Engineer: How does a binder cover exposed hydrophobic side chains when carboxylates lie all around them? That is the problem at this site on a response regulator from an unclassified Mesorhizobium.

The target is: MALDDRACCPTRTPSANPNESRVGQPVAAALPTRILVVEDDFLISLEMESTLTAAGFEVVVVGSGEEALDSAAADRPDLVVMDIRLSGAMDGIQTALELFRIYGLRSVFATAHSDSDVRARAAPAEPLGWLVKPYTPASLLSAIRSALRSGSSSAG

The starting minibinder, our first template, is: MSDYDLFVEYLKRLAKEGKISAEGFASAANSLLRYMRRRGASSRARREVFNELRRIFKENFGF

Predicted complex (target, then binder):
């Protein structure tokens, strides 16, 4: 009665529900990089969105720090472009600090200049780069691509 | 309907009728949003106006 008493070591469990599939490997090739732009100047926001969308990025634009936090909570971006001089209760550095603290999101800061005081205030947010206004489409794209290389220098 | 909403509807009409340039619209939109901030409009009200102005702009100027 040795044969039927037990299977010695079943090599695998019975499949109860085979509709689970692996979706890990095609994601990076299939989805555009998602960028959150935080900018309350109407014209600048349109120019940034147009430039980044034409380059193949998926772009969300918000005009306030509060809206940036709400947007990131709803659909986390891969990168933030943060205007330092947001008009409102939260300036851009404060907003970037909160996004980093809560979600680990890092930012490329857009500013008229990035002197040592501005850089010191922004340092705790671990900035990925700086975009000096006025920028060109080329300098915007260069800053974004540089930031993405910094964030993805390790494998995955 | 707030005075801000009335101005947004005015800009929308000008854009649909071709009576304002893309640059003119954007300048007026910026002025409205700065005015709302100076008058103490809430963050929610400013966000709603900002988002509506962006929608109107994209519909009428090809973005």
């Amino acid at each position: 009665m040795a044969l039927d008493d037990r299977a010695c070591c079943p090599t695998r469990t019975p499949s109860a529900n085979p509709n689970e599939s692996r979706v890990g490997q095609p994601v990076a090739a299939a989805l555009p990089t998602r960028i959150l732009v935080v900018e309350d100047d109407f014209l600048i926001s349109l120019e940034m969105e147009s430039t980044l969308t034409a380059a193949g990025f998926e772009v969300v634009v918000v005009g306030s720090g509060e809206e940036a936090l709400d947007s990131a909570a709803a659909d986390r971006p891969d990168l933030v472009v943060m205007d330092i001089r947001l008009s409102g209760a939260m300036d851009g550095i404060q907003t970037a600090l909160e996004l980093f603290r809560i979600y680990g999101l890092r930012s490329v800061f857009a500013t008229a200049h990035s002197d040592s005081d501005v850089r010191a205030r922004a340092a705790p947010a671990e900035p990925l780069g700086w975009l000096v206004k006025p920028y060109t489409p080329a300098s915007l794209l260069s800053a974004i691509r540089s930031a993405l290389r910094s964030g993805s220098s390790s494998a995955g | 309907m707030s005075d801000y909403d009335l101005f947004v509807e005015y800009l929308k009409r000008l854009a649909k009728e071709g009576k304002i340039s893309a640059e003119g619209f954007a300048s007026a939109a910026n002025s409205l949003l700065r005015y709302m901030r100076r008058r103490g409009a809430s963050s929610r009200a400013r966000r709603e106006v900002f988002n509506e102005l962006r929608r109107i702009f994209k519909e009428n100027f090809g973005f």

Analyst: All structures and binding outcomes here are computed predictions, not measurements. Binder Phe25, Ala26 and Ala29 in helix 2 and Phe50, Leu53 and Phe57 in helix 3 surround target Phe42. Binder Asn30 hydrogen-bonds to target Asp41 and the Phe42 backbone, while binder Arg54 and Lys58 form salt bridges with target Glu49.

Engineer: What does Phe50Val/Arg54His/Phe63Asp do?

Analyst: Predicted binding is reduced, and the pose shifts. Binder Phe50 lies against target Asp40, Phe42, Val61 and Gly63, whereas valine reaches only Val61. Binder His54 hydrogen-bonds to target Ser45 but lacks the Glu49 salt bridge, and Asp63, in the binder's terminal loop, lets go of target Leu46 and Ser50.

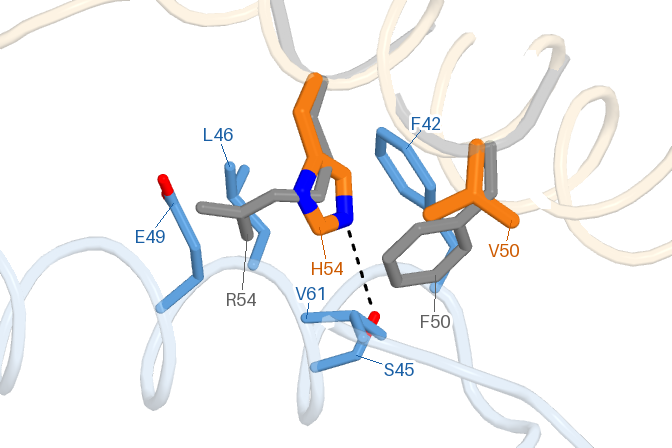
Arg54His and Phe50Val near target Phe42, Glu49 and Val61, with the old binder laid onto the new pose, old side chains gray, new ones orange and target residues blue. The close-ups each come from a single predicted structure, whose polar contacts are dashed; some don't hold up in repeat predictions, and the text doesn't count them.

Engineer: And Ala26Met/Ala29Glu/Phe50Thr?

Analyst: That mutant is far less likely to bind, by the model, and has no reliable placement. Both alanines sit against target Phe42, so added bulk or charge may fit poorly there.

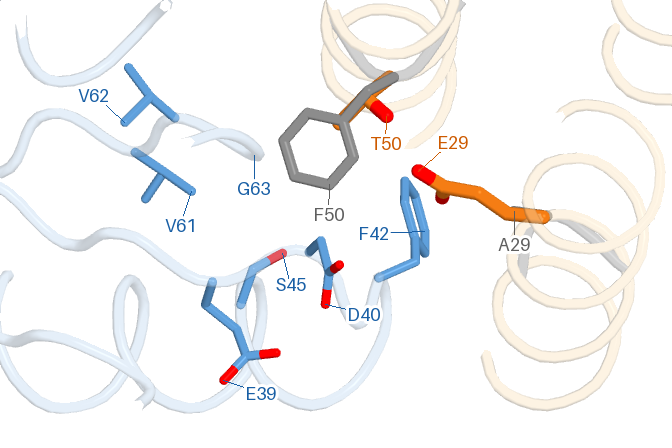
Phe50Thr and Ala29Glu laid onto the template's pose, near target Asp40, Phe42 and Val61.

Engineer: What about Phe50Pro/Phe57Gln/Phe63Tyr?

Analyst: Predicted affinity is much lower, with no dependable pose. Proline may disrupt binder helix 3, and glutamine puts a polar group where a ring covered target Phe42 and Leu46.

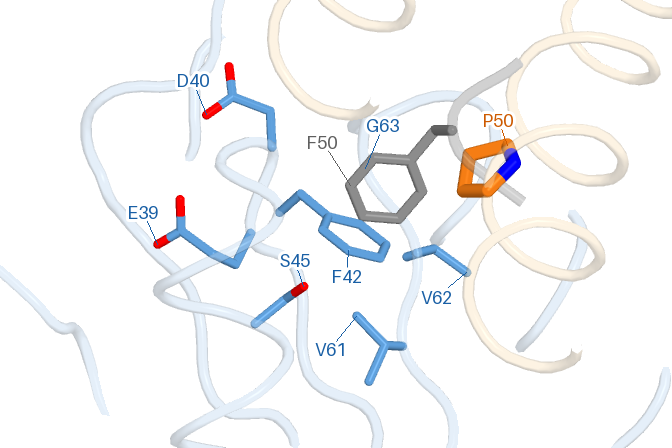
Phe50Pro beside target Asp40, Phe42, Val61 and Gly63.

Engineer: How does Ala26Ser/Asn30Lys/Arg37Tyr, all in helix 2, fare?

Analyst: It is predicted to weaken binding. Binder Ser26 hydrogen-bonds to the target's Leu43 backbone and binder Lys30 pairs with target Asp41, but both positions lose target Phe42. Binder Tyr37 rests on target Gly88, giving up a hydrogen bond to the Ser87 backbone. The new contacts apparently fail to repay those losses.

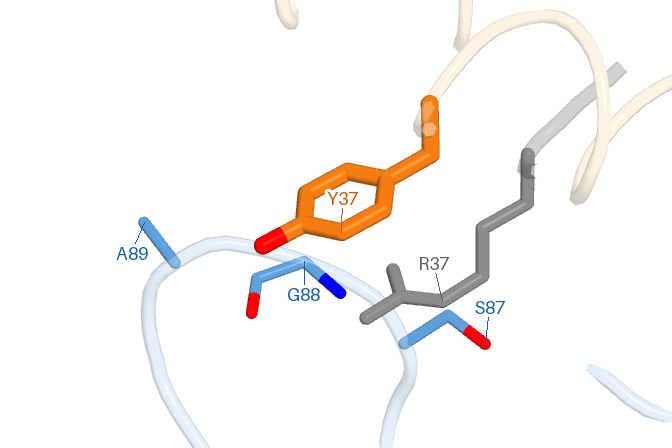
Arg37Tyr beside target Ser87, Gly88 and Ala89.

Engineer: What comes of Ala26Val/Ser43Tyr/Arg54Leu?

Analyst: Predicted binding is greatly reduced, and the docking is uncertain. Binder Ser43 only grazes target Glu66 in the template. Leucine cannot keep the salt bridge to target Glu49, and branched valine may crowd target Phe42.

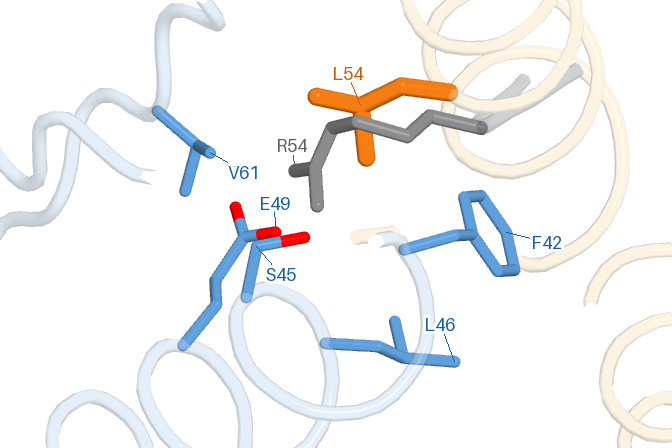
Arg54Leu among target Phe42, Glu49 and Val61.

Engineer: And Asn30Tyr/Phe50Ser/Phe63Ser?

Analyst: By the model, binding is far less likely, and no clear pose emerges. The binder gives up the amide that bonds to target Asp41, along with hydrophobic cover for target Phe42 and Leu46. Either loss could matter.

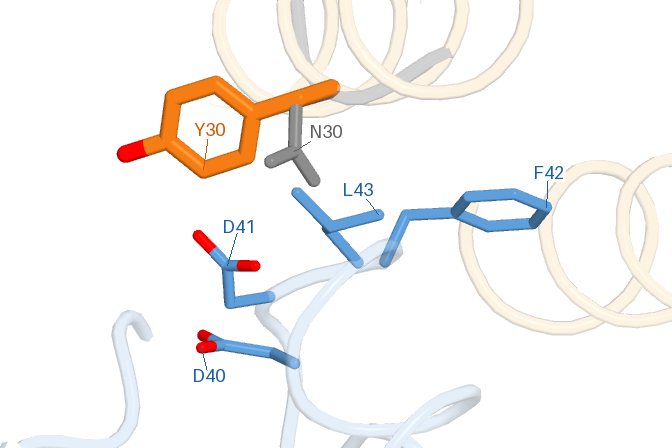
Asn30Tyr laid onto the template's pose, near target Asp41 and Phe42.

Engineer: What happens with Phe50Tyr/Leu53Thr/Phe57Val?

Analyst: Predicted affinity is lower, without a trustworthy pose. All three binder positions touch target Phe42 in the template, so smaller or more polar replacements plausibly enclose that ring less well.

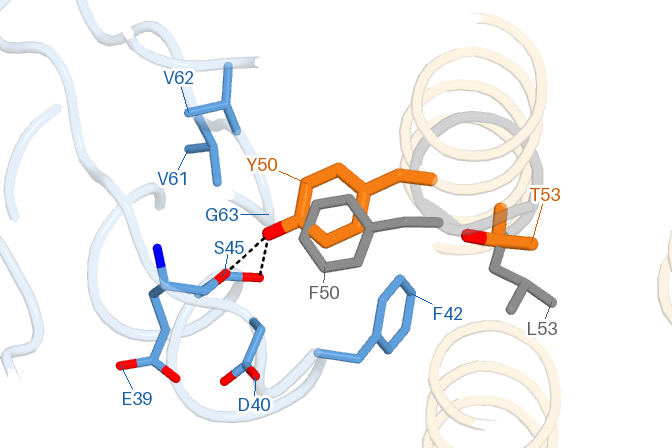
Phe50Tyr and Leu53Thr near target Asp40, Phe42 and Val61.

Engineer: How about Ala29Ile/Arg54Lys/Lys58Phe?

Analyst: Predicted binding is reduced. Binder Lys54 keeps a salt bridge to target Glu49, but position 58 trades its own for contact with target Leu46. Binder Ile29 still meets target Phe42, while binder Phe25, Asn30 and Leu53 lose their packing against it, suggesting that isoleucine props the pocket open.

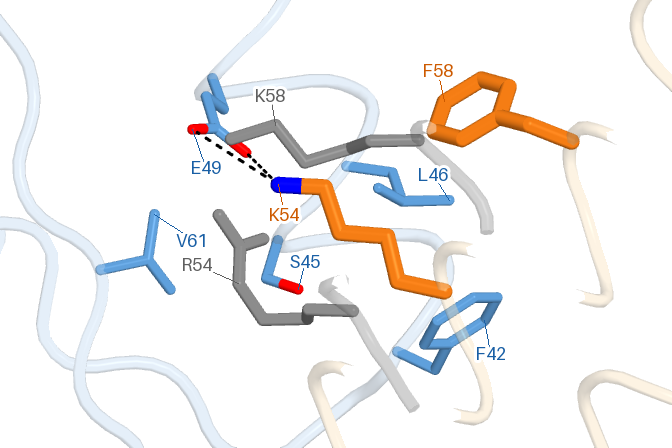
Arg54Lys and Lys58Phe near target Phe42, Leu46 and Glu49.

Engineer: What does Tyr10Asp/Arg34Glu/Phe63Leu do?

Analyst: It is predicted to strengthen binding, and becomes the template. Binder Leu63 lies against target Glu49 and Ser50, where phenylalanine met Leu46 and Ser50, and binder Arg46 gains a hydrogen bond to target Ser87. Binder positions 10, in helix 1, and 34, in helix 2, make no lasting target contact before or after, so the contacts leave the cause unclear.

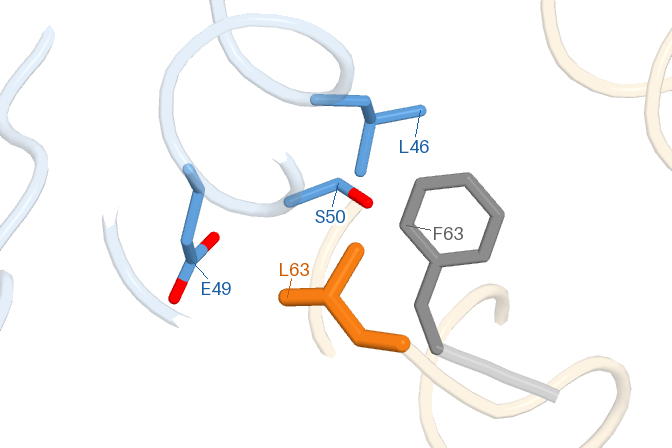
Phe63Leu beside target Leu46, Glu49 and Ser50.

Engineer: On that template, what about Ala26Phe/Arg46Met/Asn51Glu?

Analyst: Predicted affinity is much lower, with no settled pose. In the template, binder Arg46 and Asn51 hydrogen-bond to target Ser87 and Glu67, respectively. The new glutamate may repel target Glu67, and phenylalanine may crowd target Phe42.

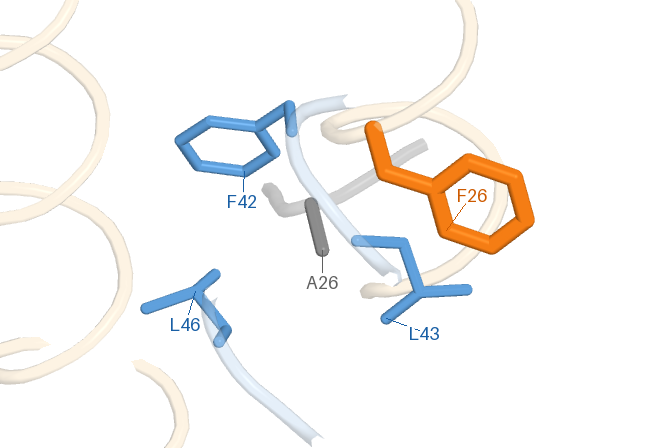
Ala26Phe beside target Phe42, Leu43 and Leu46.

Engineer: And Ala26Tyr/Arg37Thr/Arg54Lys?

Analyst: This is predicted to weaken binding greatly. Binder Tyr26 reaches beyond target Phe42 to Leu43 and Leu46, while binder position 37 loses only glancing contacts. Binder Lys54 bonds to the target's Val61 backbone, abandoning arginine's contacts with target Phe42, Ser45 and Glu49. That loss may outweigh tyrosine's wider reach.

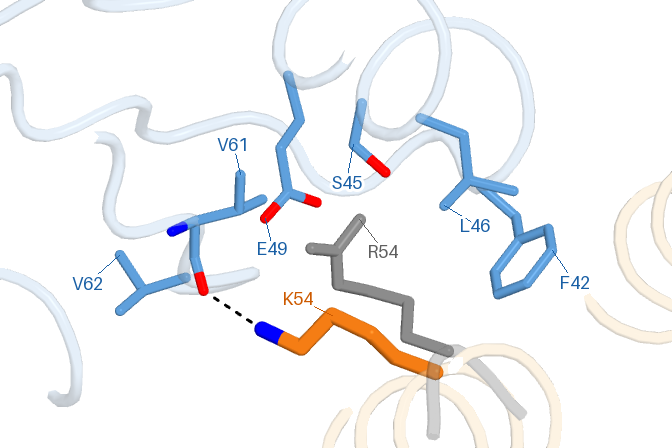
Arg54Lys near target Phe42, Ser45, Glu49 and Val61.

Engineer: How does Ala26Trp/Arg46Gln/Arg54Asn fare?

Analyst: It is far less likely to bind, by the model, and cannot be placed with confidence. Tryptophan may be too large beside target Phe42, and asparagine is short and neutral, so it cannot form the salt bridge to target Glu49.

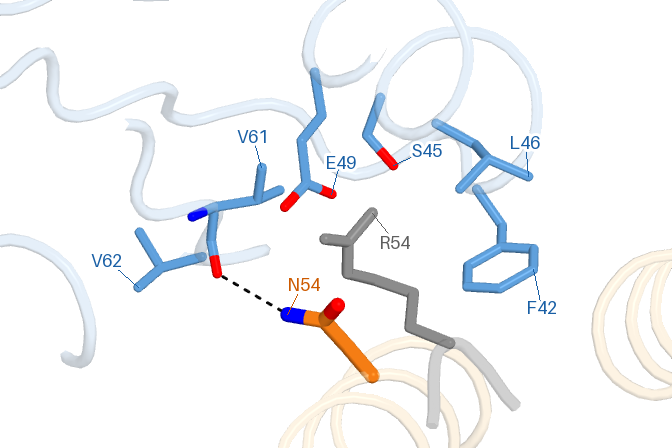
Arg54Asn near target Phe42, Ser45 and Glu49.

Engineer: What comes of Arg37Glu/Phe50Tyr/Arg54Glu?

Analyst: Predicted binding is sharply reduced, and the pose is unresolved. Carboxylates replace arginines near target Asp40 and Glu49, making charge repulsion a reasonable inference.

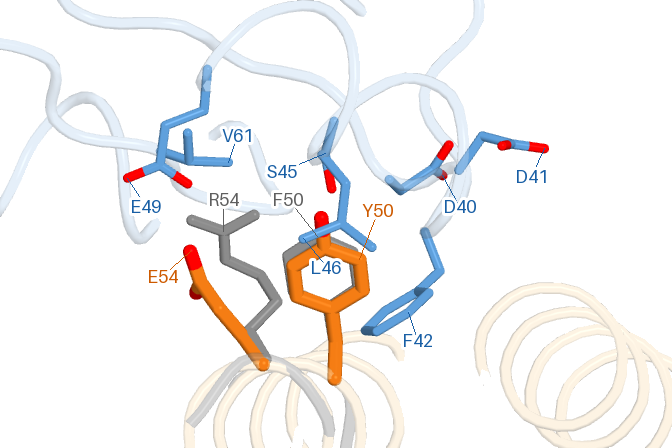
Phe50Tyr and Arg54Glu laid onto the template's pose, near target Asp40, Phe42 and Glu49.

Engineer: What about Asn30Trp/Leu53Met/Arg54Gln?

Analyst: Predicted affinity is far lower, again without a reliable pose. The mutations remove the amide bonded to the target's Phe42 backbone, reshape the packing at that residue, and take away a charge paired with target Glu49. Their effects cannot be separated.

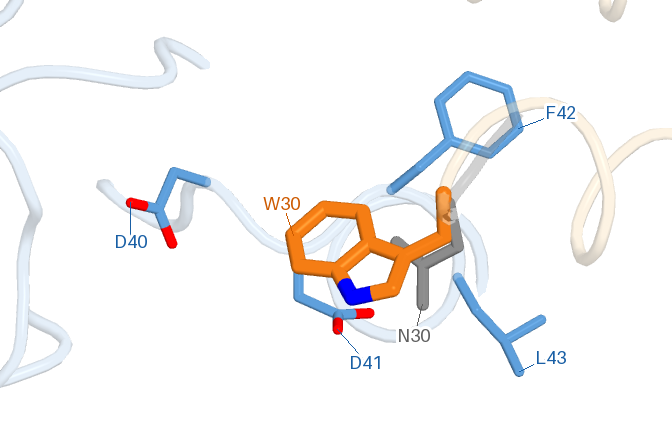
Asn30Trp laid onto the template's pose, near target Asp41, Phe42 and Leu43.

Engineer: And Glu23Gln/Arg46Gln/Phe50Gly?

Analyst: Predicted binding is greatly improved, and this mutant becomes the template. Binder Gly50 keeps none of phenylalanine's contacts, and the pose shifts. Binder position 46 moves from target Ser87 to Glu67, binder Ser43 gains a hydrogen bond to target Asp70, and binder Arg54 adds contact with target Leu46. Binder Gln23 just brushes target Leu43, where glutamate had no steady contact. Meanwhile binder Leu33 leaves target Phe42, and binder Arg47 leaves target Ser64 and Glu67.

Removing the ring may let helix 3 settle differently, but no single mutation can take the credit. Other small residues at binder position 50, and Arg46Gln itself, also appear in mutants predicted to bind less well.

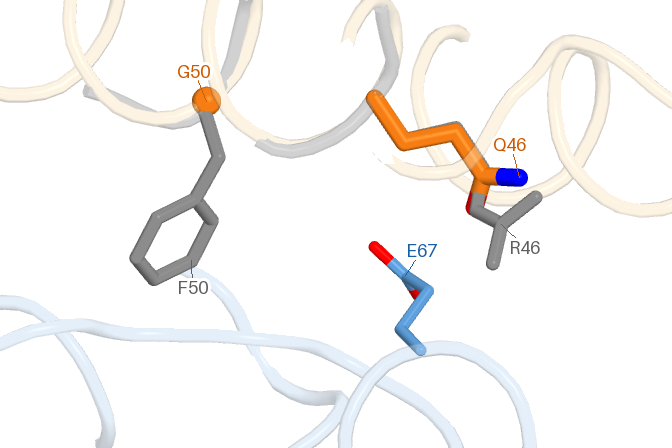
Phe50Gly and Arg46Gln with target Glu67, the old binder laid onto the new pose.

Engineer: What does Asn30Gly/Arg37Gly/Leu63Met do?

Analyst: It is predicted to weaken binding greatly. Binder Met63 keeps leucine's contacts, now with target Leu46 and Glu47. The glycines are likelier causes, since they lose the hydrogen bonds to target Asp41, the Phe42 backbone and Ser87, and may loosen binder helix 2.

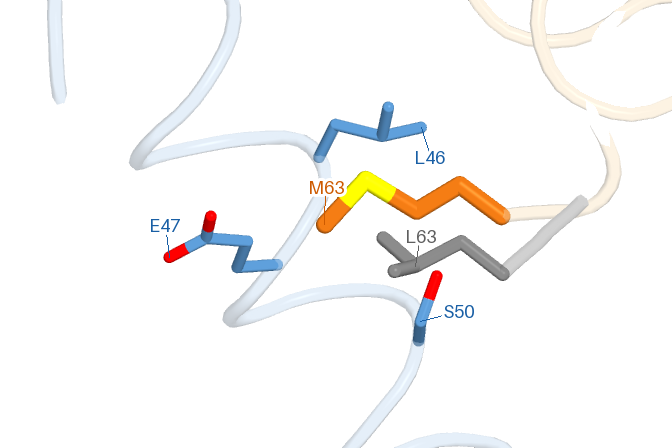
Leu63Met beside target Leu46, Glu47 and Ser50.

Engineer: Which design is best overall?

Analyst: The one carrying Tyr10Asp/Arg34Glu/Phe63Leu and Glu23Gln/Arg46Gln/Phe50Gly. Its predicted affinity is far higher than the starting design's, and its interface is modelled with confidence.

Its sequence is: MSDYDLFVEDLKRLAKEGKISAQGFASAANSLLEYMRRRGASSRAQREVGNELRRIFKENFGL

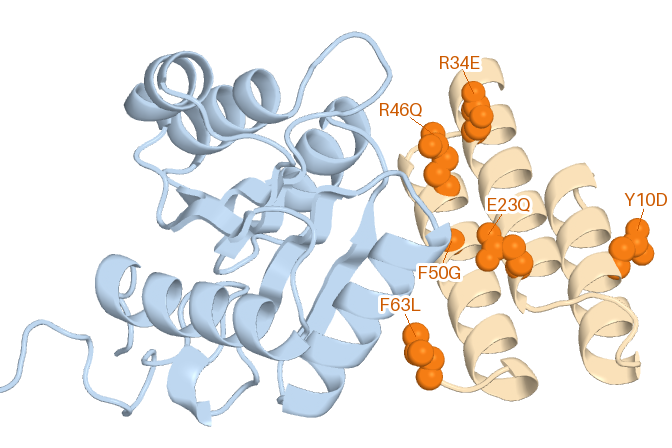
The whole final complex, with the target pale blue, the binder pale orange and side chains that differ from the start as orange spheres.

Engineer: So what does this target want from a binder?

Analyst: Mutations always come in groups here, so preferences at single positions are inferences. The predictions favor a hydrophobic pocket for target Phe42, built from binder Phe25, Leu53 and Phe57 with small alanines at 26 and 29, and a nonpolar residue such as binder Leu63 over target Leu46.

Around that pocket, they favor polar partners: binder Asn30 for target Asp41 and the Phe42 backbone, binder Arg37 for target Ser87, and binder Arg54 and Lys58 for target Glu49. Binder Gly50 is favored in company with Gln23 and Gln46, in a pose where helix 3 meets target Glu67 and binder Ser43 bonds to target Asp70.

On the binder, the predictions argue against enlarging Ala26 or Ala29, shrinking Phe57, replacing Asn30, exchanging Arg54 even for lysine, and setting acidic side chains directly opposite the target's carboxylates.